Biochemist: How does an antibody grip a patch of strands where acidic and basic side chains lie side by side, so that a charge suited to one may repel its neighbour? The target is a DUF3107 domain-containing protein from Deinococcus.

Target sequence: MTTKLRIIQIDREEIVIKAATDQVIAEAREAMTSAQGVLTLEKKGWVYHLAGRHIIRLEVEHEDEQDEQKA

Starting antibody Fv: VH: QVQLQQSGPRLVRPSQTLSLTCAISGDSINKRYNYWSWIRQSPSRGLEWLGRTNARDDDKDDYAVSVKSRITVNPDTSRNQFTLQLNSVTPEDTALYYCARTNNSIDGLGYAFDYWGQGTLVTVSS VL: QSALTQPASVSGSPGQSITISCTGTSSGGVRIDRVSWYQQHPDKAPKVLLYEVSKRPSGVSSRFSGSKSGNTASLTISGLQAEDQADYHCSSSLPFGRYVFGGGTKLTVL

Structural biologist: The structures and binding effects here are computed predictions, however plausible, and none is measured. Numbering runs sequentially along each chain, and heavy-chain and light-chain residues belong to the antibody.

Biochemist: What happens with heavy-chain arginine 32 to serine and lysine 60 to histidine?

Structural biologist: Arg32 forms a salt bridge with target Glu13, while Lys60 lies against target Glu14 and Val16 and hydrogen-bonds to the Glu14 backbone. The variant is inferior by the score to the template, meaning the best design so far. No reliable binding pose emerges, perhaps because two holds on one strand are disturbed together.

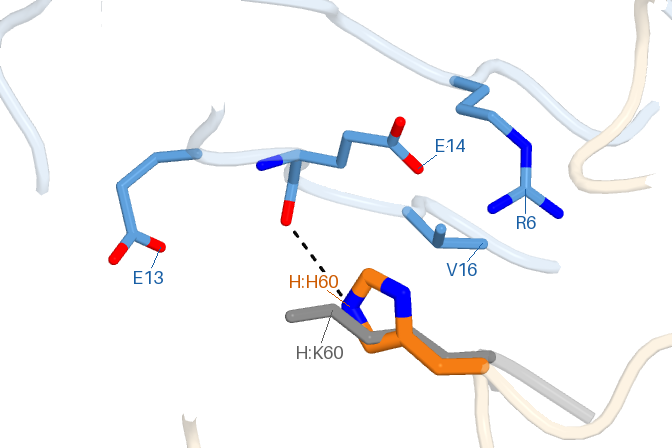
Heavy-chain lysine 60 to histidine, with the old side chain gray, the new one orange, and target Arg6, Glu13, Glu14 and Val16 blue. Dashes in these pictures mark polar contacts in a single prediction; only those that persist from model to model count as bonds in the text.

Biochemist: And heavy-chain arginine 52 to asparagine with light-chain arginine 98 to tyrosine?

Structural biologist: Arg52 sits near the like charge of target Arg6, and Arg98 pairs with target Glu61. This is a predicted loss, with no dependable pose. Giving up the salt bridge may cost more than easing the repulsion returns.

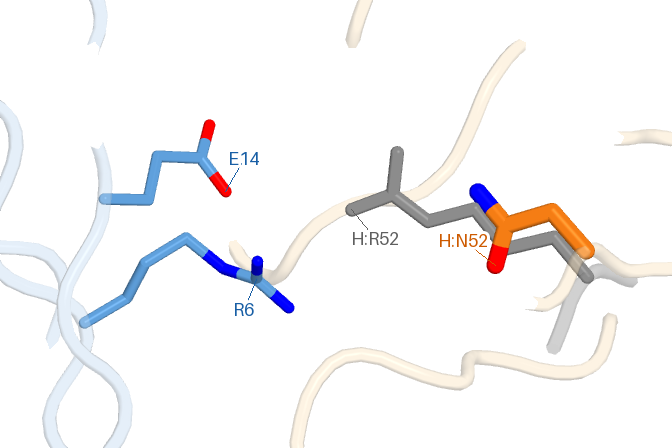
Heavy-chain arginine 52 to asparagine, beside target Arg6 and Glu14.

Biochemist: What about heavy-chain tyrosine 35 to leucine and threonine 102 to serine?

Structural biologist: Neither residue touches the target consistently. The pair is predicted to be tolerated, and the template stays. The replacements make no lasting contact either, though the pose shifts, trading contacts elsewhere in a way that seems to balance.

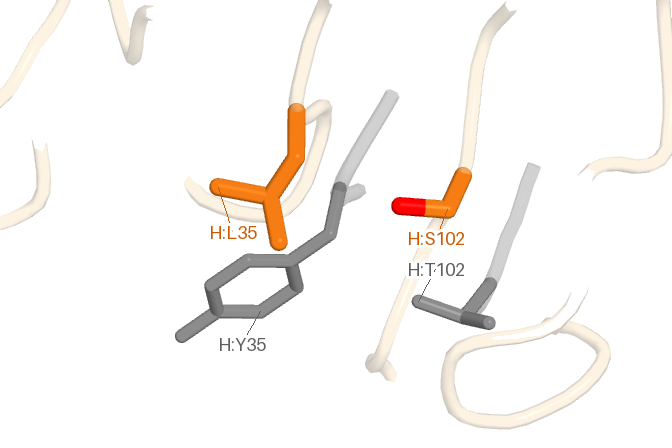
Heavy-chain tyrosine 35 to leucine and threonine 102 to serine, with no target residue near enough to draw.

Biochemist: Suppose we take heavy-chain glycine 110 to asparagine and light-chain glycine 97 to leucine?

Structural biologist: Gly110 grazes target Arg12, and Gly97 grazes target Arg6 and Glu59. The variant is about level by the score and is not kept. Asn110 hydrogen-bonds to Arg12 and Leu97 rests on Arg6, but lost heavy-chain contacts with target Lys4 and Val16 may offset that.

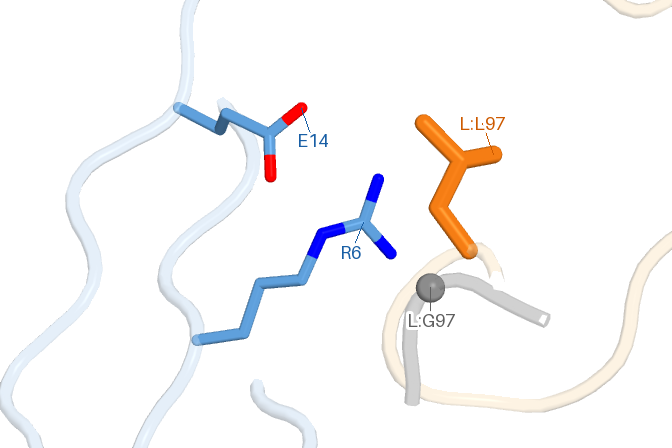
Light-chain glycine 97 to leucine, near target Arg6 and Glu14.

Biochemist: How do heavy-chain aspartate 57 to isoleucine and light-chain arginine 31 to tyrosine fare?

Structural biologist: Asp57 bridges target Lys43 and Lys44, while Arg31 lies close to another positive charge, target Arg57. The predicted loss is large, and the antibody cannot be placed with confidence. Taking an acid away from two lysines is a likely cause, though the mutations are not separated here.

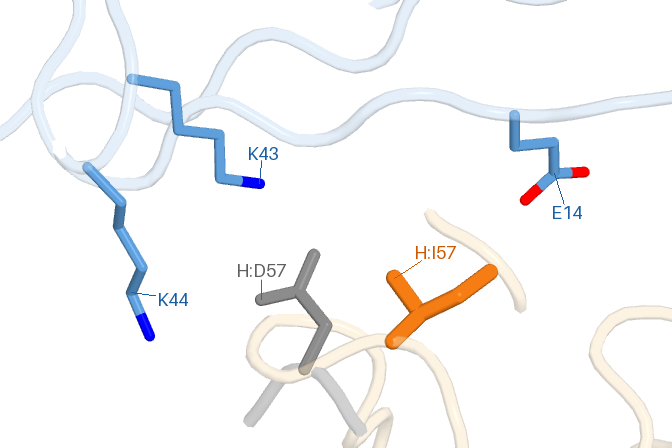
Heavy-chain aspartate 57 to isoleucine, with target Glu14, Lys43 and Lys44.

Biochemist: And heavy-chain aspartate 58 to tyrosine with aspartate 59 to proline?

Structural biologist: Asp58 only brushes target Lys44. Asp59 pairs with target Lys43, lies against Val16 and Lys18, and makes a backbone hydrogen bond to Lys4. The combination is predicted to be severely damaging, leaving no trustworthy pose. Two acids disappear, and proline, which restricts the backbone, may also distort the loop.

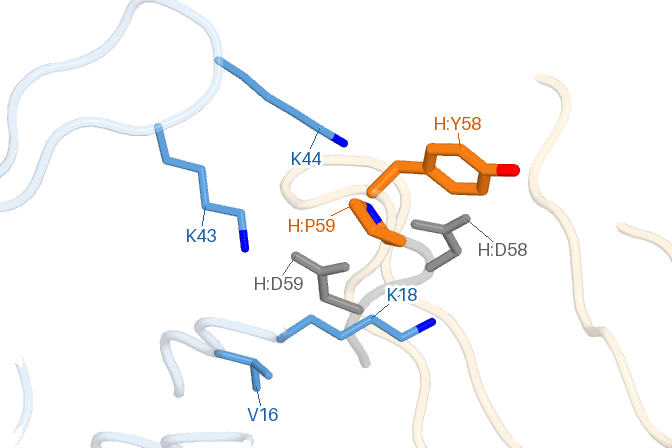
Heavy-chain aspartate 58 to tyrosine and aspartate 59 to proline, with target Val16, Lys18, Lys43 and Lys44.

Biochemist: What of heavy-chain tyrosine 111 to glutamate, plus light-chain arginine 31 to tryptophan and glutamate 52 to methionine?

Structural biologist: Tyr111 leans on target Arg12, Glu52 forms a salt bridge with it, and Arg31 faces target Arg57. Together they are predicted to be tolerated, without displacing the template. Trp31 covers target Ile8 and Arg57, Met52 touches Arg12, and Glu111 has no stable partner. Relief at Arg57 may balance a poorer hold on Arg12.

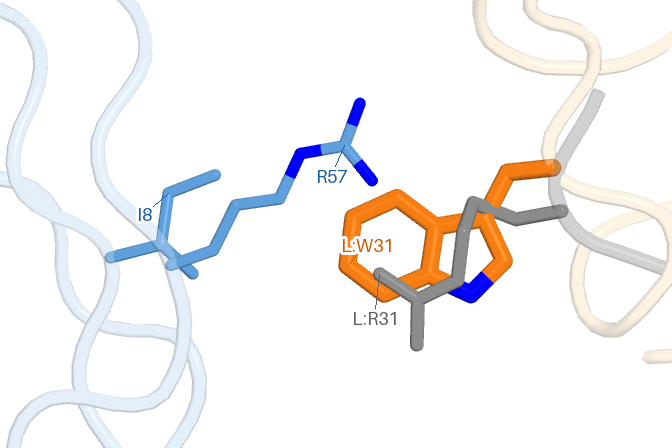
Light-chain arginine 31 to tryptophan, beside target Ile8 and Arg57.

Biochemist: What if heavy-chain glycine 110 to asparagine comes with light-chain glycine 97 to arginine?

Structural biologist: Again the glycines just skim target Arg12, Arg6 and Glu59. This variant is inferior by the score, and its pose is uncertain. It differs from the tolerated leucine version only at light-chain 97, so arginine is the poorer choice there, possibly because Arg6 repels it.

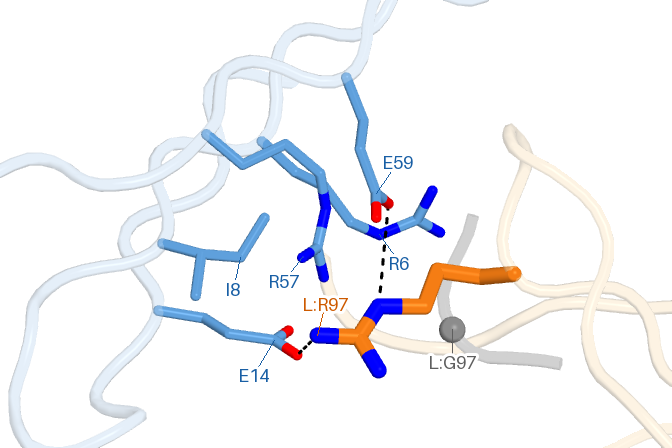
Light-chain glycine 97 to arginine, among target Arg6, Arg57 and Glu59.

Biochemist: And heavy-chain aspartate 57 to glutamate with aspartate 58 to glutamine?

Structural biologist: Asp57 holds target Lys43 and Lys44, and Asp58 hardly reaches Lys44. A large predicted loss follows, with no convincing pose. Glutamate preserves the charge at 57, so side-chain length there, the charge at 58, or both may matter.

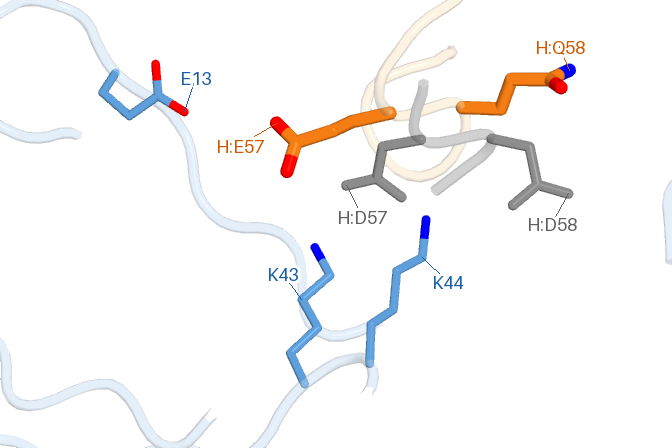
Heavy-chain aspartate 57 to glutamate and aspartate 58 to glutamine, near target Glu13, Lys43 and Lys44.

Biochemist: How about light-chain isoleucine 32 to tyrosine, arginine 34 to glutamate and proline 95 to serine?

Structural biologist: Ile32 has no regular contact, Arg34 grazes target Ile8, and Pro95 grazes target Glu59. The trio is predicted to be advantageous and becomes the template. Glu34 forms a salt bridge with target Arg57, Ser95 settles against Glu59, and Tyr32 stays unengaged. Light-chain Phe96 also reaches target Lys4 and Leu5, although some heavy-chain contacts go. The charge reversal near Arg57 is an appealing explanation, but no variant isolates it.

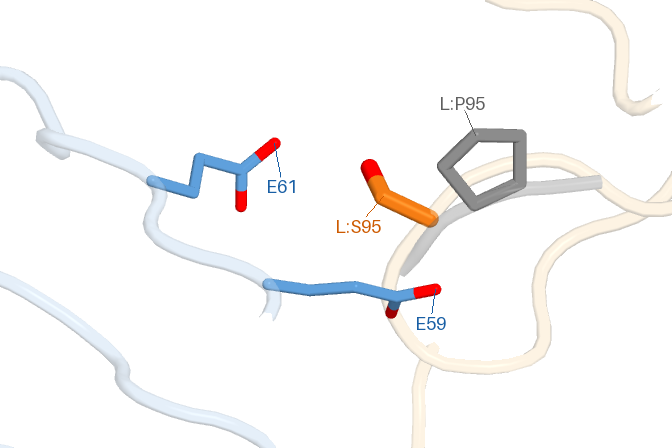
Light-chain proline 95 to serine, beside target Glu59 and Glu61.

Biochemist: On that template, what do heavy-chain aspartate 58 to glutamine and tyrosine 111 to isoleucine do?

Structural biologist: Asp58 now pairs with target Lys44, and Tyr111 lightly touches target Arg6, Ile8, Glu14 and Arg57. They give a predicted loss. Neither replacement keeps a steady contact, and the missing salt bridge plausibly contributes.

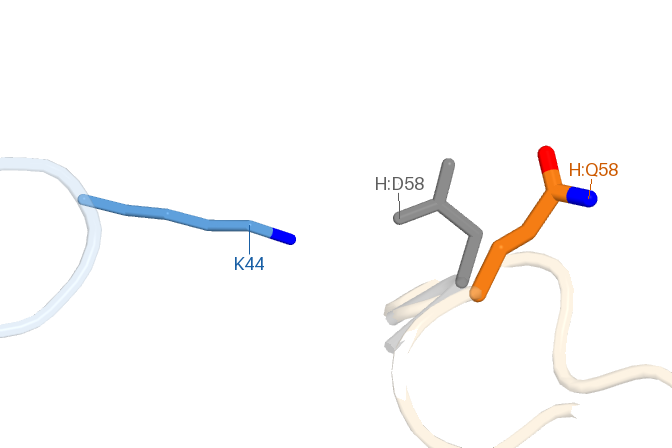
Heavy-chain aspartate 58 to glutamine, with target Lys44.

Biochemist: And heavy-chain tyrosine 35 to arginine with tyrosine 111 to histidine?

Structural biologist: Tyr35 brushes target Glu14, and Tyr111 has those same faint contacts. The pair is predicted to be damaging. Both new residues remain marginal, so their own contacts explain little. The cost may be indirect, since heavy-chain Arg52 and Lys60 lose salt bridges to target Glu14 and Glu13, respectively.

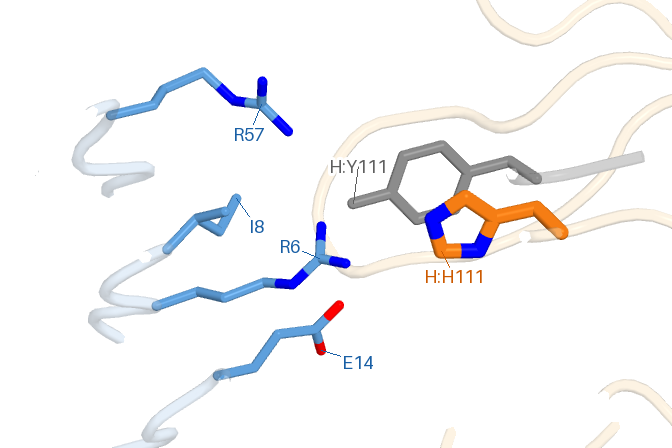
Heavy-chain tyrosine 111 to histidine, among target Arg6, Ile8, Glu14 and Arg57.

Biochemist: What comes of heavy-chain asparagine 104 to threonine and light-chain arginine 31 to tyrosine?

Structural biologist: Asn104 skims target Arg12 and Glu14, while Arg31 presses against target Arg57 despite their like charges. The variant is superior by the score, and both mutations carry forward. Thr104 rests on Arg12, as does heavy-chain Tyr111. Tyr31 still lies against Arg57 and hydrogen-bonds to target Glu59, probably preserving the packing without the repulsion. That suggests its earlier showing owes more to the accompanying loss of heavy-chain Asp57.

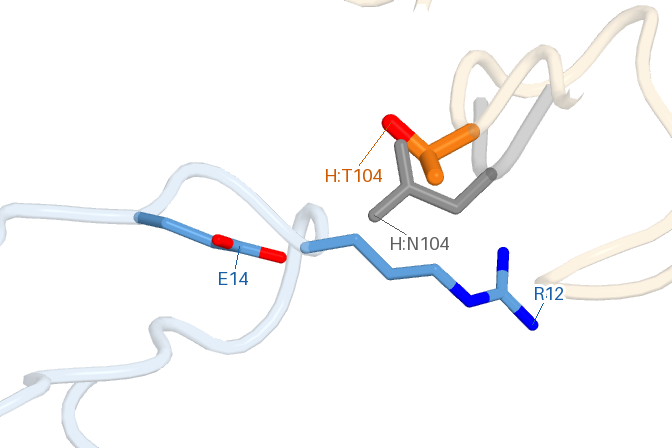
Heavy-chain asparagine 104 to threonine, beside target Arg12 and Glu14.

Biochemist: And heavy-chain tyrosine 33 to phenylalanine with isoleucine 106 to leucine?

Structural biologist: Tyr33 hydrogen-bonds to target Asp11 and leans on Glu13, while Ile106 has no consistent contact. A predicted gain makes this the template. Phe33 lies against both acids, Leu106 remains unengaged, and heavy-chain Thr104 adds a backbone hydrogen bond to target Arg12. The loops may seat better, but the contacts do not show which mutation is responsible.

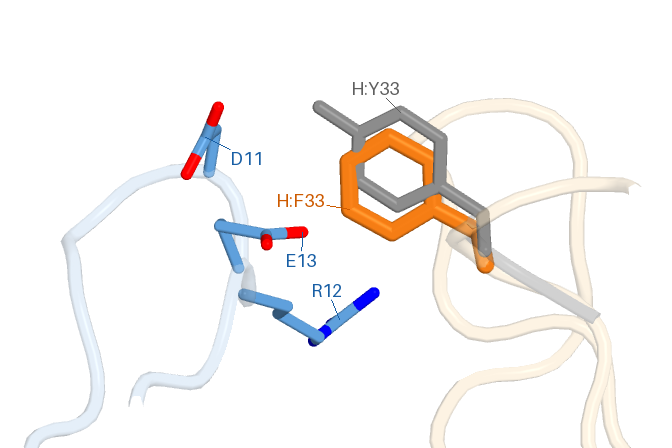
Heavy-chain tyrosine 33 to phenylalanine, with target Asp11, Arg12 and Glu13.

Biochemist: What about heavy-chain aspartate 59 to glycine, with light-chain serine 95 to valine and phenylalanine 96 to leucine?

Structural biologist: Asp59 bridges target Lys43 and Lys44, and Ser95 touches target Glu59. Phe96 spans target Lys4 to Arg6 and Glu59 to Glu61. The variant is far inferior by the score, with no credible pose. Removing both an acid and a broad aromatic ring probably undermines two anchors at once.

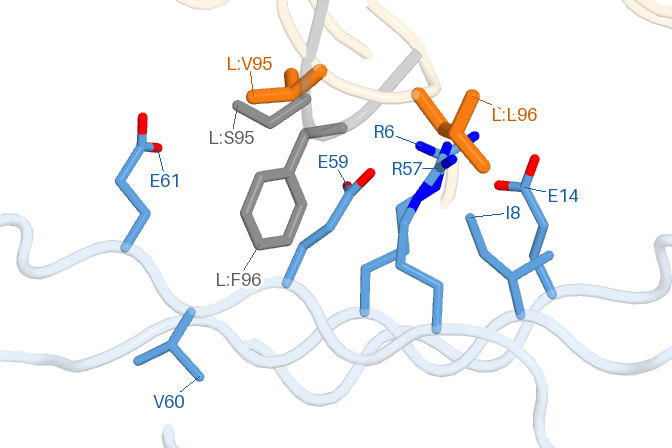
Light-chain phenylalanine 96 to leucine and serine 95 to valine, laid onto the template's pose near target Arg6, Glu59, Val60 and Glu61.

Biochemist: And heavy-chain phenylalanine 33 to histidine and tyrosine 111 to arginine, with light-chain serine 95 to valine?

Structural biologist: Phe33 rests on target Asp11 and Glu13, Tyr111 on target Arg12, and Ser95 on target Glu59. This set is predicted to be strongly damaging. His33 hydrogen-bonds to Glu13, and Val95 scarcely reaches Glu59. Arg111 bonds to the Arg12 backbone and pairs with target Glu14, but approaches target Arg57. The pose shifts, breaking salt bridges to target Lys44 and Glu13. Those losses and the repulsion may outweigh the new bonds.

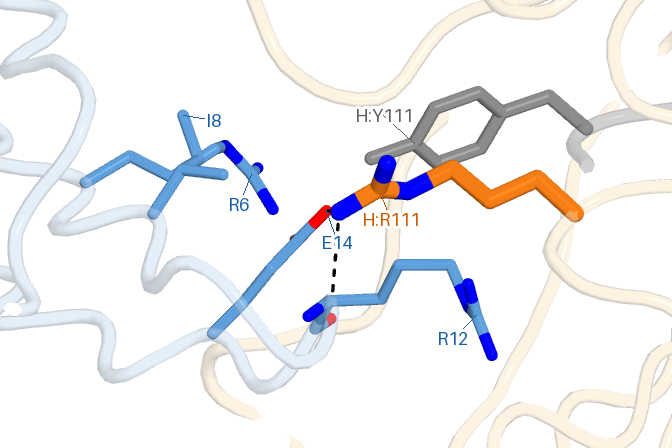
Heavy-chain tyrosine 111 to arginine, among target Arg6, Ile8, Arg12 and Glu14.

Biochemist: Which design comes out best overall?

Structural biologist: The one carrying heavy-chain Phe33, Thr104 and Leu106 with light-chain Tyr31, Tyr32, Glu34 and Ser95. It is far superior to the start by the score, and its interface is predicted with moderate confidence.

Its sequence is: VH: QVQLQQSGPRLVRPSQTLSLTCAISGDSINKRFNYWSWIRQSPSRGLEWLGRTNARDDDKDDYAVSVKSRITVNPDTSRNQFTLQLNSVTPEDTALYYCARTNTSLDGLGYAFDYWGQGTLVTVSS VL: QSALTQPASVSGSPGQSITISCTGTSSGGVYYDEVSWYQQHPDKAPKVLLYEVSKRPSGVSSRFSGSKSGNTASLTISGLQAEDQADYHCSSSLSFGRYVFGGGTKLTVL

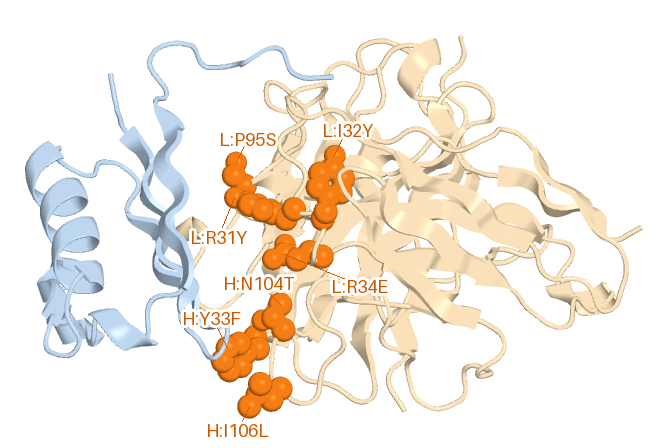
The whole final complex, with the target pale blue, the antibody pale orange and side chains that differ from the start as orange spheres.

Biochemist: So what does this target want from a binder?

Structural biologist: The predictions favor charges matched patch by patch. Heavy-chain aspartates 57 to 59 meet target Lys43 and Lys44, and heavy-chain Asp62 meets target Lys4. Light-chain Glu34 and Glu52 take target Arg57 and Arg12, respectively. Heavy-chain Lys60 and Arg52 and light-chain Arg98 answer target Glu13, Glu14 and Glu61.

Where target charges mingle, they favor uncharged packing: aromatic rings at light-chain 31 and 96 and heavy-chain 33 and 111, and small polar residues at heavy-chain 104 and light-chain 95. They disfavor disturbing the aspartate loop, even conservatively, or adding arginine at light-chain 97 or heavy-chain 111, near the target's own arginines. Valine at light-chain 95 is also suspect. Since the mutations come in groups, most of these single-position preferences remain inferences.